Researcher: The target is a SPRY-associated domain-containing protein from Salmoninae: MPVSSPPTDAIWGTEVPGWALKHLDLSFNRLNDSGVVLLSARLEDPHGKLEKLRMSWCFLTETCCYTLGSVLGSNSSPLRELDVSNNDLQDSGMKMLSAGLGNPHCKLEILSLSFCSVTEEGCASLASALRSNPSHLRKFEPK

The starting nanobody, numbered sequentially along its chain, is: DVQLVESGGGLVQPGGSLRLSCAASESIAGVSMMAWYRQGPGEQRELVAVIQKSGNPGYADSVKGRFTISRDNAKNMVYLLMSNLRPEDTAVYYCNRGGKDPWGQGTQVTVSS

In silico complex, binder last:
Amino acid sequence: MPVSSPPTDAIWGTEVPGWALKHLDLSFNRLNDSGVVLLSARLEDPHGKLEKLRMSWCFLTETCCYTLGSVLGSNSSPLRELDVSNNDLQDSGMKMLSAGLGNPHCKLEILSLSFCSVTEEGCASLASALRSNPSHLRKFEPK
Amino acid sequence: DVQLVESGGGLVQPGGSLRLSCAASESIAGVSMMAWYRQGPGEQRELVAVIQKSGNPGYADSVKGRFTISRDNAKNMVYLLMSNLRPEDTAVYYCNRGGKDPWGQGTQVTVSS
């Protein structure tokens, strides 16, 4: 993988203070769903400062959306911008993300979902979640 | 497991074109992303192009504008049309299902300097 190895701590979390980063772009890499699970521990680290995360073209499926929803709902996550465009998340993934987005702890302001196989049904799930959380979300990019 | 057989490589002059083919032993119609990777001598395998089931493609910056990925789900084929080839494109090219085992043997592309 030209940008990174699989996210097993070889790059992210062992000896490099990756938790000090505010912006991380892992796009166009074989991160996949299991990589998101490994990443989630770093994203929920109370010392973590990551505000912007791009994971476009990362071979993610709806399976990772449970983990991402948990991260978004975490009290310790500072994440404000998430780009998961060009991953096959589907409406089922949106339902799982919506639980996290509806959590009062969620600080997300920008969510990019272009080319994620999301229909009007998935968008409705997001709208419902935003009603339950006086939203920080300022920009939503479905396509 | 799914077998992936790459073909269409060869020796080409700078500026030339090749069309790589990937034949899958099982249906790819349900596979959300198919990809081409390449590995130069002594280098790590790198992602070159990816295509979603819908036909939406993505490319590495180094090949954008020169390479075109496509897939034919009915024929279980993935293609990579390479144009305006450069010596740095010399590599073994592999087709894959999102970076997962198993890998095919690949097809060699050599762009003479």
């Amino acid at each position: 993988m030209p940008v990174s190895s699989p996210p097993t701590d070889a790059i992210w979390g062992t000896e490099v203070p990756g938790w000090a980063l505010k912006h991380l772009d892992l796009s166009f890499n074989r991160l996949n769903d299991s990589g998101v699970v490994l990443l989630s521990a770093r994203l929920e680290d109370p010392h973590g400062k990551l505000e912007k995360l791009r994971m476009s073209w990362c071979f993610l499926t709806e399976t990772c959306c449970y983990t991402l929803g948990s991260v978004l709902g975490s009290n310790s996550s500072p994440l404000r911008e998430l780009d998961v465009s060009n991953n096959d998340l589907q409406d089922s993934g949106m339902k799982m993300l919506s639980a996290g987005l509806g959590n009062p702890h969620c600080k997300l302001e920008i969510l990019s979902l272009s080319f994620c196989s999301v229909t009007e049904e998935g968008c409705a799930s997001l709208a419902s979640a935003l009603r339950s959380n006086p939203s920080h979300l300022r920009k939503f990019e479905p396509k | 497991d799914v077998q992936l057989v790459e073909s269409g490589g060869g020796l080409v002059q700078p500026g030339g074109s090749l069309r790589l083919s990937c034949a899958a032993s099982e249906s790819i119609a349900g596979v959300s992303m198919m990809a081409w990777y390449r590995q130069g001598p002594g280098e790590q395998r790198e992602l070159v192009a990816v295509i979603q089931k819908s036909g939406n493609p993505g490319y590495a910056d180094s090949v954008k504008g020169r390479f075109t990925i496509s897939r034919d789900n009915a024929k279980n084929m993935v293609y990579l049309l390479m144009s305006n080839l450069r010596p740095e494109d010399t590599a073994v090219y592999y087709c894959n299902r999102g970076g997962k085992d198993p890998w095919g043997q690949g097809t060699q592309v050599t762009v003479s300097s």

Modeller: Every structure and binding outcome here comes from prediction, not measurement.

Researcher: The first round is M33L, in the binder's CDR1. Does it hurt predicted binding?

Modeller: Yes, badly. Met33 rests against the target's Trp57, Phe59 and Asn87, and with leucine the binder cannot be placed reliably. Both side chains are hydrophobic, but leucine is branched and less flexible, so shape may be the problem.

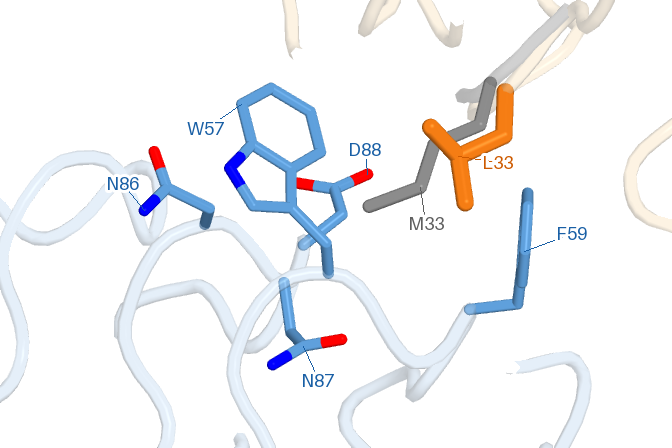
M33L laid onto the earlier pose near target Trp57, Phe59 and Asn87, with the old side chain gray, the new one orange and target residues blue. In every panel, a dashed line is a polar contact in that particular model; the description keeps to bonds found in a majority of the models.

Researcher: Suppose someone swapped in V50T, G58V and Y59I, all in CDR2. Would that be an upgrade?

Modeller: No, a large predicted downgrade. Binder Val50 nestles against the target's Phe28, Trp57 and Phe59, while binder Gly58 and Tyr59 graze that aromatic patch. The variant has no dependable binding position. A hydroxyl among the rings or added bulk at 58 could be responsible, but the mutations can't be separated here.

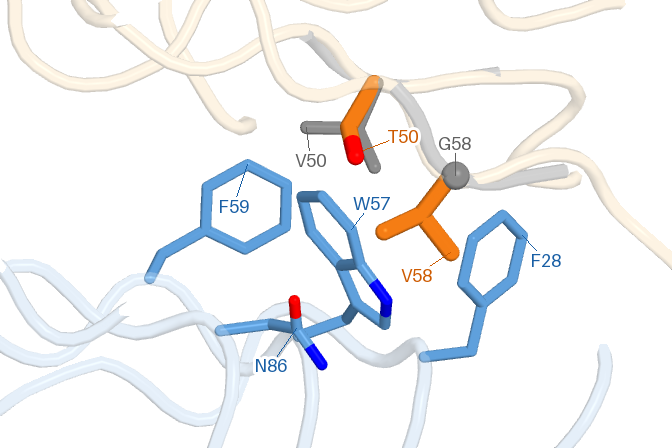
V50T and G58V laid onto the earlier pose near target Phe28, Trp57 and Phe59.

Researcher: Can G98I, in CDR3, be regarded as beneficial?

Modeller: No, it is predicted to be very detrimental. Gly98 only skims the target's Arg30 and Phe59, and with isoleucine the predicted complex becomes uncertain. The loop may need glycine's small size or backbone freedom.

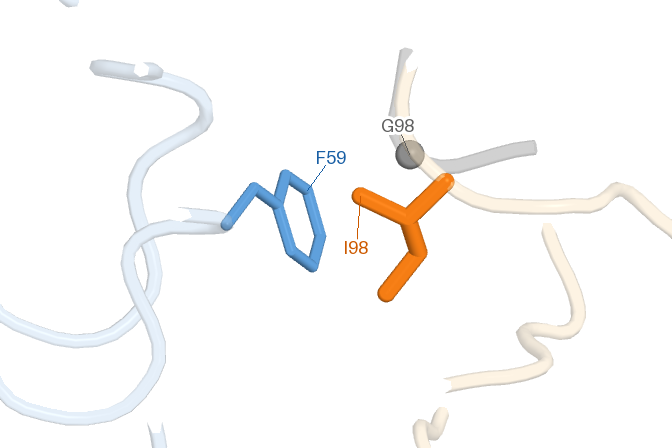
G98I beside target Phe59.

Researcher: Rank K53R, in CDR2, against the baseline. Which is predicted to bind more strongly?

Modeller: The variant appears stronger, so K53R enters the baseline. The mutation keeps the positive charge, and neither lysine nor arginine touches the target consistently, so the contacts don't explain the gain.

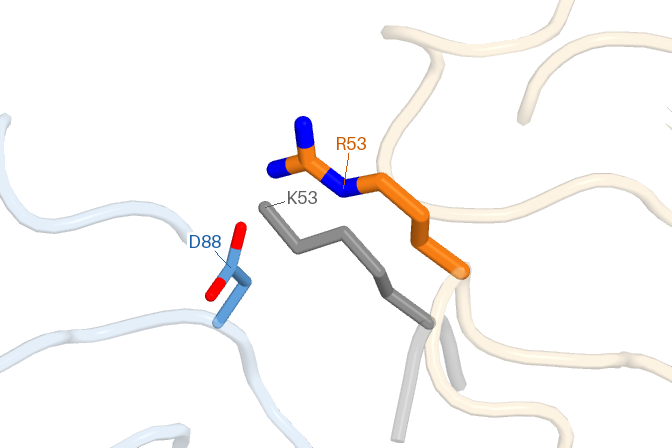
K53R with target Asp88.

Researcher: Does G99S, in CDR3, enhance binding?

Modeller: Yes, it enhances predicted binding and is carried forward. Binder residue 99 hydrogen-bonds through its backbone to the target's Arg30 both before and after. Serine may steady the loop around that bond, since it allows fewer backbone shapes than glycine.

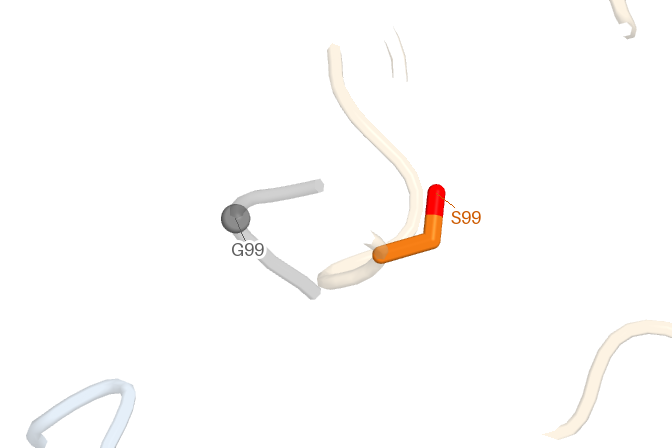
G99S with the old binder laid onto the new pose, and no target residue close enough to be drawn.

Researcher: With G58L, does the binder still hold onto the target as well as before?

Modeller: No, it is predicted to hold on far less well. Binder Gly58 lies lightly against the target's Phe28 and Trp57, and leucine leaves no convincing complex, as with the earlier variant containing G58V. This mutation stands alone, which suggests that there is little room for a side chain.

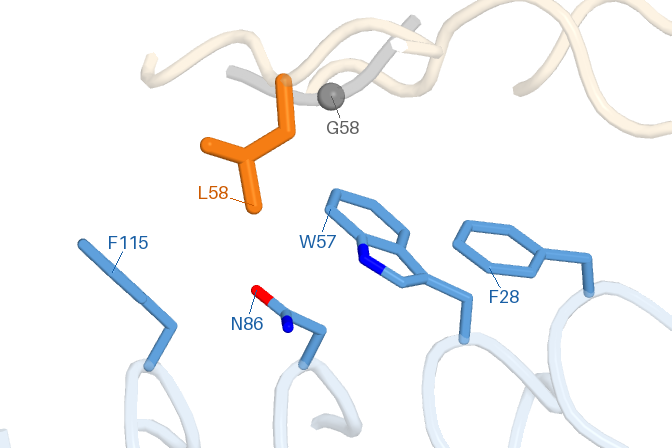
G58L near target Phe28, Trp57, Asn86 and Phe115.

Researcher: Do P57S and Y59T in CDR2, together with G98I, hurt binding?

Modeller: Yes, predicted binding falls, and the baseline stays. Binder positions 57 and 59 keep their faint contacts with the target's Trp57 and Phe28, respectively. Ile98 brushes target Phe59 but no longer Arg30, while binder Ser99 gains contact with Arg30. G98I is a suspect given its earlier result, though this round doesn't isolate it.

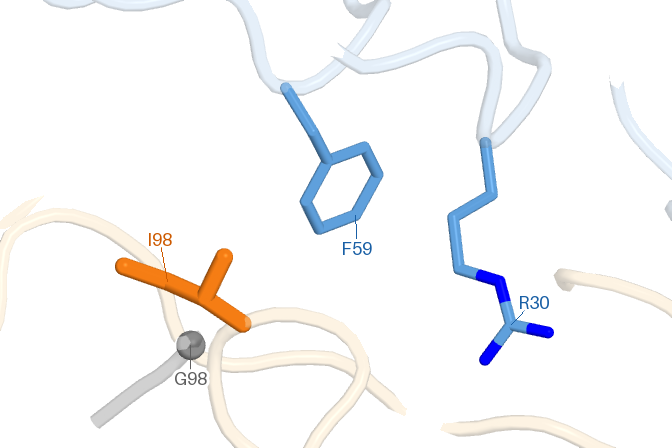
G98I near target Arg30 and Phe59.

Researcher: Suppose someone swapped in P57T alone. Would that be an upgrade?

Modeller: No, more of a wash in the predictions, so the binder keeps Pro57. Proline and threonine both just graze the target's Trp57. Proline's rigid ring seems dispensable at this marginal contact.

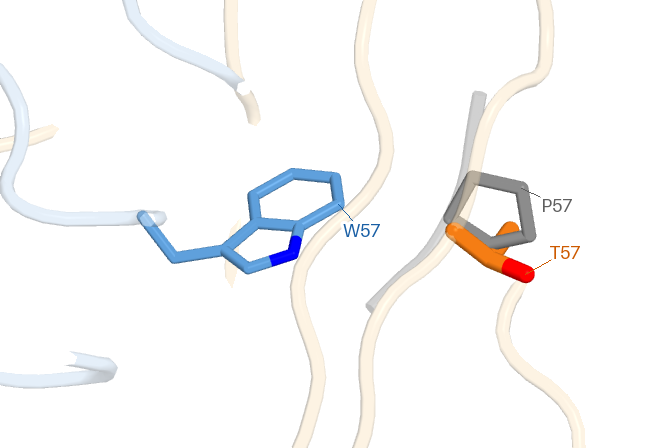
P57T beside target Trp57.

Researcher: Can N96T, at the base of CDR3, be regarded as beneficial?

Modeller: No, it is strongly detrimental to predicted binding. Either residue makes only slight contact with the target's Arg30. The losses are elsewhere, in the binder's framework: Leu47 leaves target Phe59, and Ala60 leaves target Phe28. Threonine branches close to the backbone and may shift how the whole binding face sits.

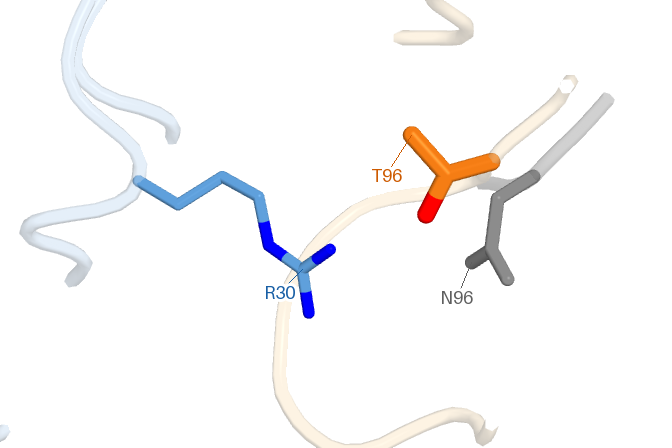
N96T beside target Arg30.

Researcher: Rank V31S and M33E in CDR1, combined with Y59E, against the baseline. Which binds more strongly?

Modeller: The variant is predicted to be stronger, and all three mutations join the baseline. Binder position 31 has no lasting contact either way, and Glu59 skims the target's Phe28 as tyrosine did. Glu33 keeps methionine's contact with target Phe59 but gives up Trp57 and Asn87, while binder Ser99 now also meets Phe59.

Glutamate, like methionine and unlike leucine, has a slender, flexible stem, which may suit position 33. Still, no single mutation can take the credit.

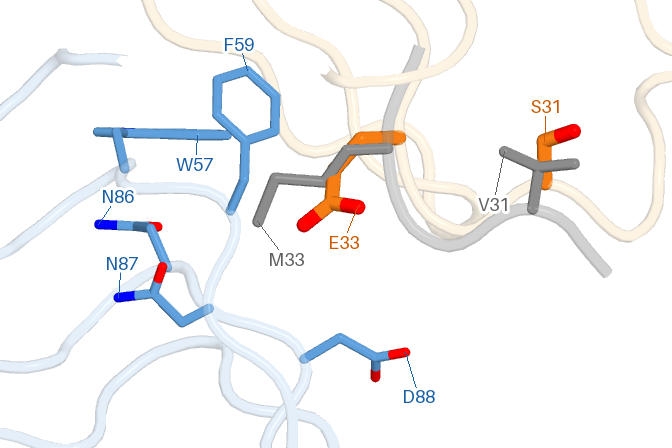
M33E and V31S near target Trp57, Phe59, Asn87 and Asp88.

Researcher: Does S54R, in CDR2, enhance binding?

Modeller: No, it reduces predicted binding. Neither serine nor arginine has a stable contact with the target, yet binder Ser99 loses touch with target Phe59. A second positive charge beside binder Arg53 might disturb the fit, but the contacts show no direct cause.

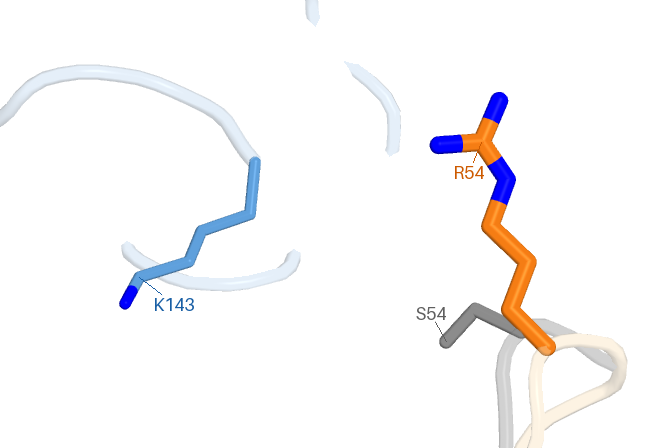
S54R with target Lys143.

Researcher: With G58Y, does the binder still hold on as well as before?

Modeller: No, its predicted hold is much weaker. An aromatic ring might seem a natural partner for the target's Phe28 and Trp57, which glycine lightly touches, but no reliable binding arrangement emerges. As with leucine, the likely trouble is lack of space or the loss of a backbone shape that glycine permits.

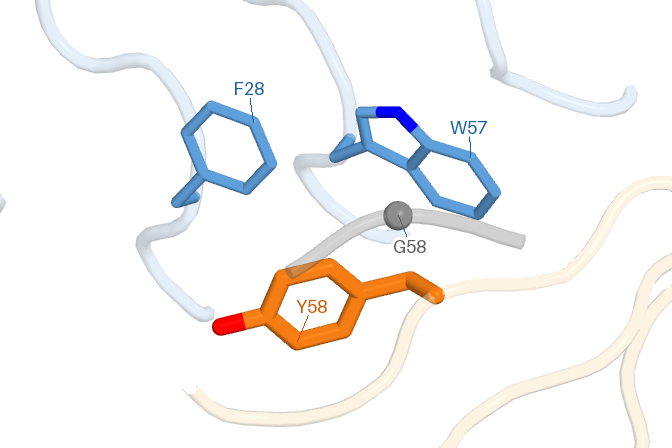
G58Y near target Phe28 and Trp57.

Researcher: Does N56Y, in CDR2, hurt binding?

Modeller: Yes, it hurts predicted binding. Binder Asn56 lies against the target's Trp57 and Phe115 and hydrogen-bonds to its Asn86. Tyrosine keeps the aromatic contacts but loses that bond. Binder Ser99 also loses its contact with target Phe59 and a hydrogen bond it makes in the baseline to target Asn32. A new hydrogen bond from binder Ser32 to target Asp88 apparently doesn't compensate.

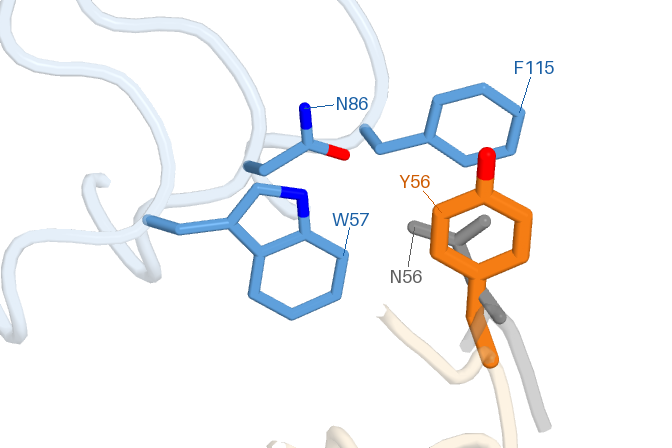
N56Y among target Trp57, Asn86 and Phe115.

Researcher: Suppose someone swapped in K100Q, in CDR3. Would that be an upgrade?

Modeller: No, predicted binding is about the same, and Lys100 stays. Lysine brushes the target's Arg30 and Asn32, whereas glutamine has no persistent contact. Those light touches and the positive charge seem to matter little.

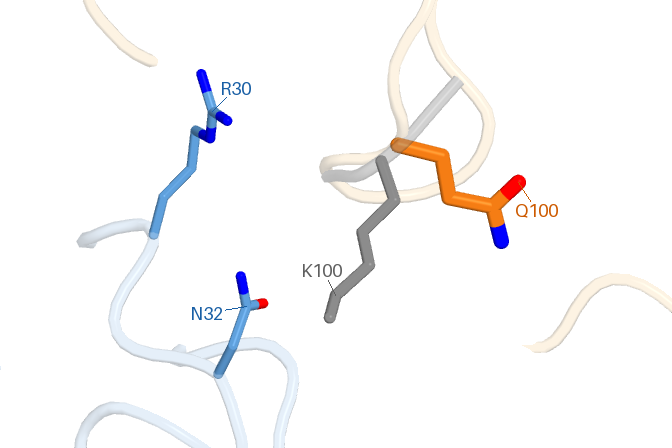
K100Q near target Arg30 and Asn32.

Researcher: Can N56F be regarded as beneficial?

Modeller: No, it is predicted to be highly detrimental. Phenylalanine still meets the target's Trp57 and Phe115, but its ring cannot replace the hydrogen bond to Asn86. Binder Ser99 again loses target Asn32 and Phe59. Tyrosine's milder penalty might reflect its polar hydroxyl or the bond gained elsewhere in that variant.

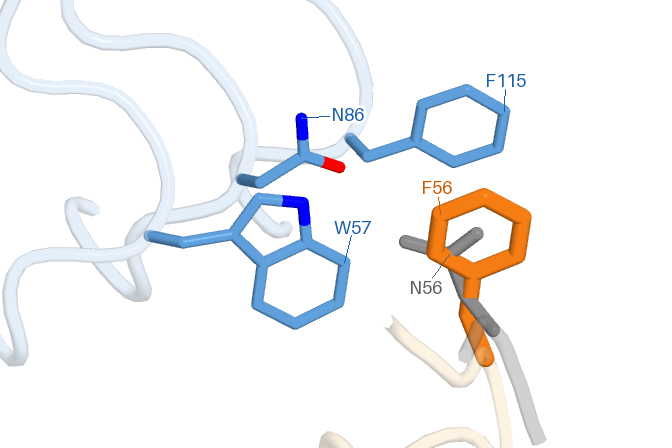
N56F among target Trp57, Asn86 and Phe115.

Researcher: Rank V50G against the baseline. Which binds more strongly?

Modeller: The baseline, by a wide predicted margin. Val50 fits against the target's Phe28, Trp57 and Phe59, while glycine only skims the first two. Binder Asn56 also parts from Trp57, and Ser99 from Phe59. Removing valine probably leaves a hollow in the hydrophobic centre of the interface and loosens its surroundings.

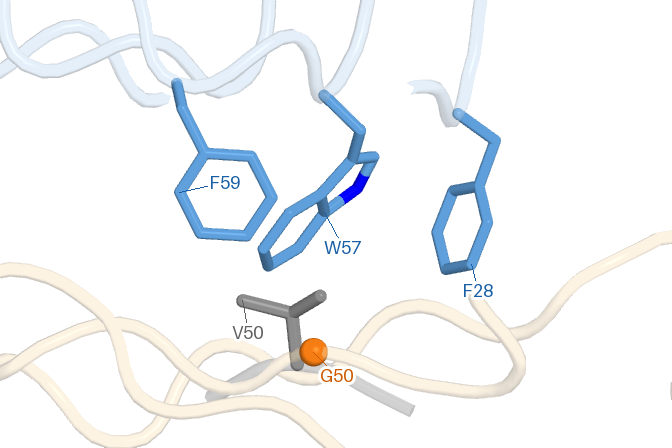
V50G facing target Phe28, Trp57 and Phe59.

Researcher: Does N56V enhance binding?

Modeller: No, it sharply reduces predicted binding. Valine retains contact with the target's Trp57 and Phe115 but has no polar group to offer Asn86. Binder Ser99 loses target Asn32 and Phe59, and framework Trp103 loses target Arg30. Since a small replacement suffers as well as the large ones, the missing hydrogen bond is a better common explanation than bulk.

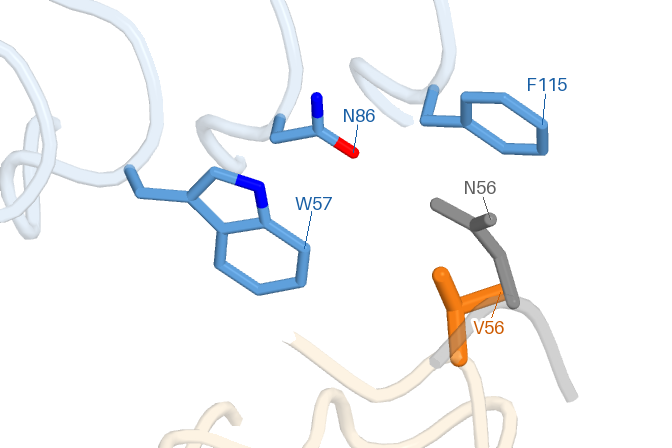
N56V among target Trp57, Asn86 and Phe115.

Researcher: Which design comes out best overall?

Modeller: The baseline carrying V31S, M33E, K53R, Y59E and G99S. Its modelled interface is confident, and it is predicted to bind far better than the starting design: DVQLVESGGGLVQPGGSLRLSCAASESIAGSSEMAWYRQGPGEQRELVAVIQRSGNPGEADSVKGRFTISRDNAKNMVYLLMSNLRPEDTAVYYCNRGSKDPWGQGTQVTVSS

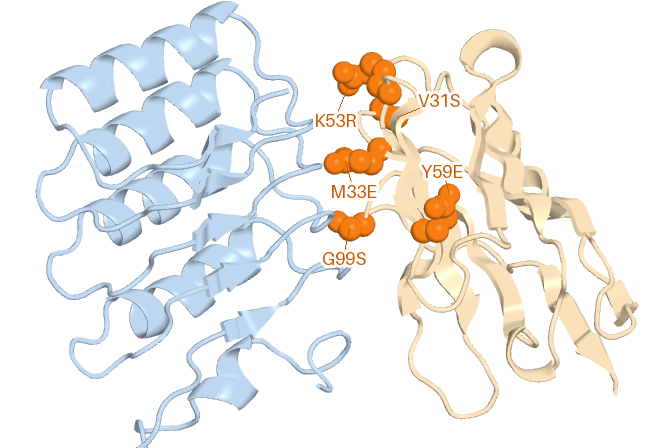
The whole final complex, with the target pale blue, the binder pale orange and the side chains that differ from the start as orange spheres.

Researcher: What does this target want from a binder?

Modeller: The predictions favor a close fit over the aromatic loop residues Phe28, Trp57 and Phe59 of the target. The binder's compact, hydrophobic Val50 meets all three, supported by Leu47, Ala35 and Ala60. Position 33 also meets Phe59, and the flexible methionine or glutamate appears to suit it better than leucine.

Around that centre, they favor well-placed polar groups. Binder Asn56 hydrogen-bonds to target Asn86, and binder Gln52 to the backbone of target Phe115, while both lie against Trp57. Binder Ser32 meets target Asp88. On the CDR3 side, the small, polar Ser99 hydrogen-bonds to target Asn32 and, through its backbone, to target Arg30, which the binder's Tyr37 and Trp103 also contact.

On the binder, the predictions favor Arg53 and keeping Gly58, Asn96 and Gly98, even though these touch the target little or not at all. Positions 57 and 100 tolerate the substitutions tried. The things to avoid are hollowing out position 50, adding bulk at 58 or 98, putting arginine at 54, and trading Asn56's hydrogen bond for a hydrophobic or aromatic side chain.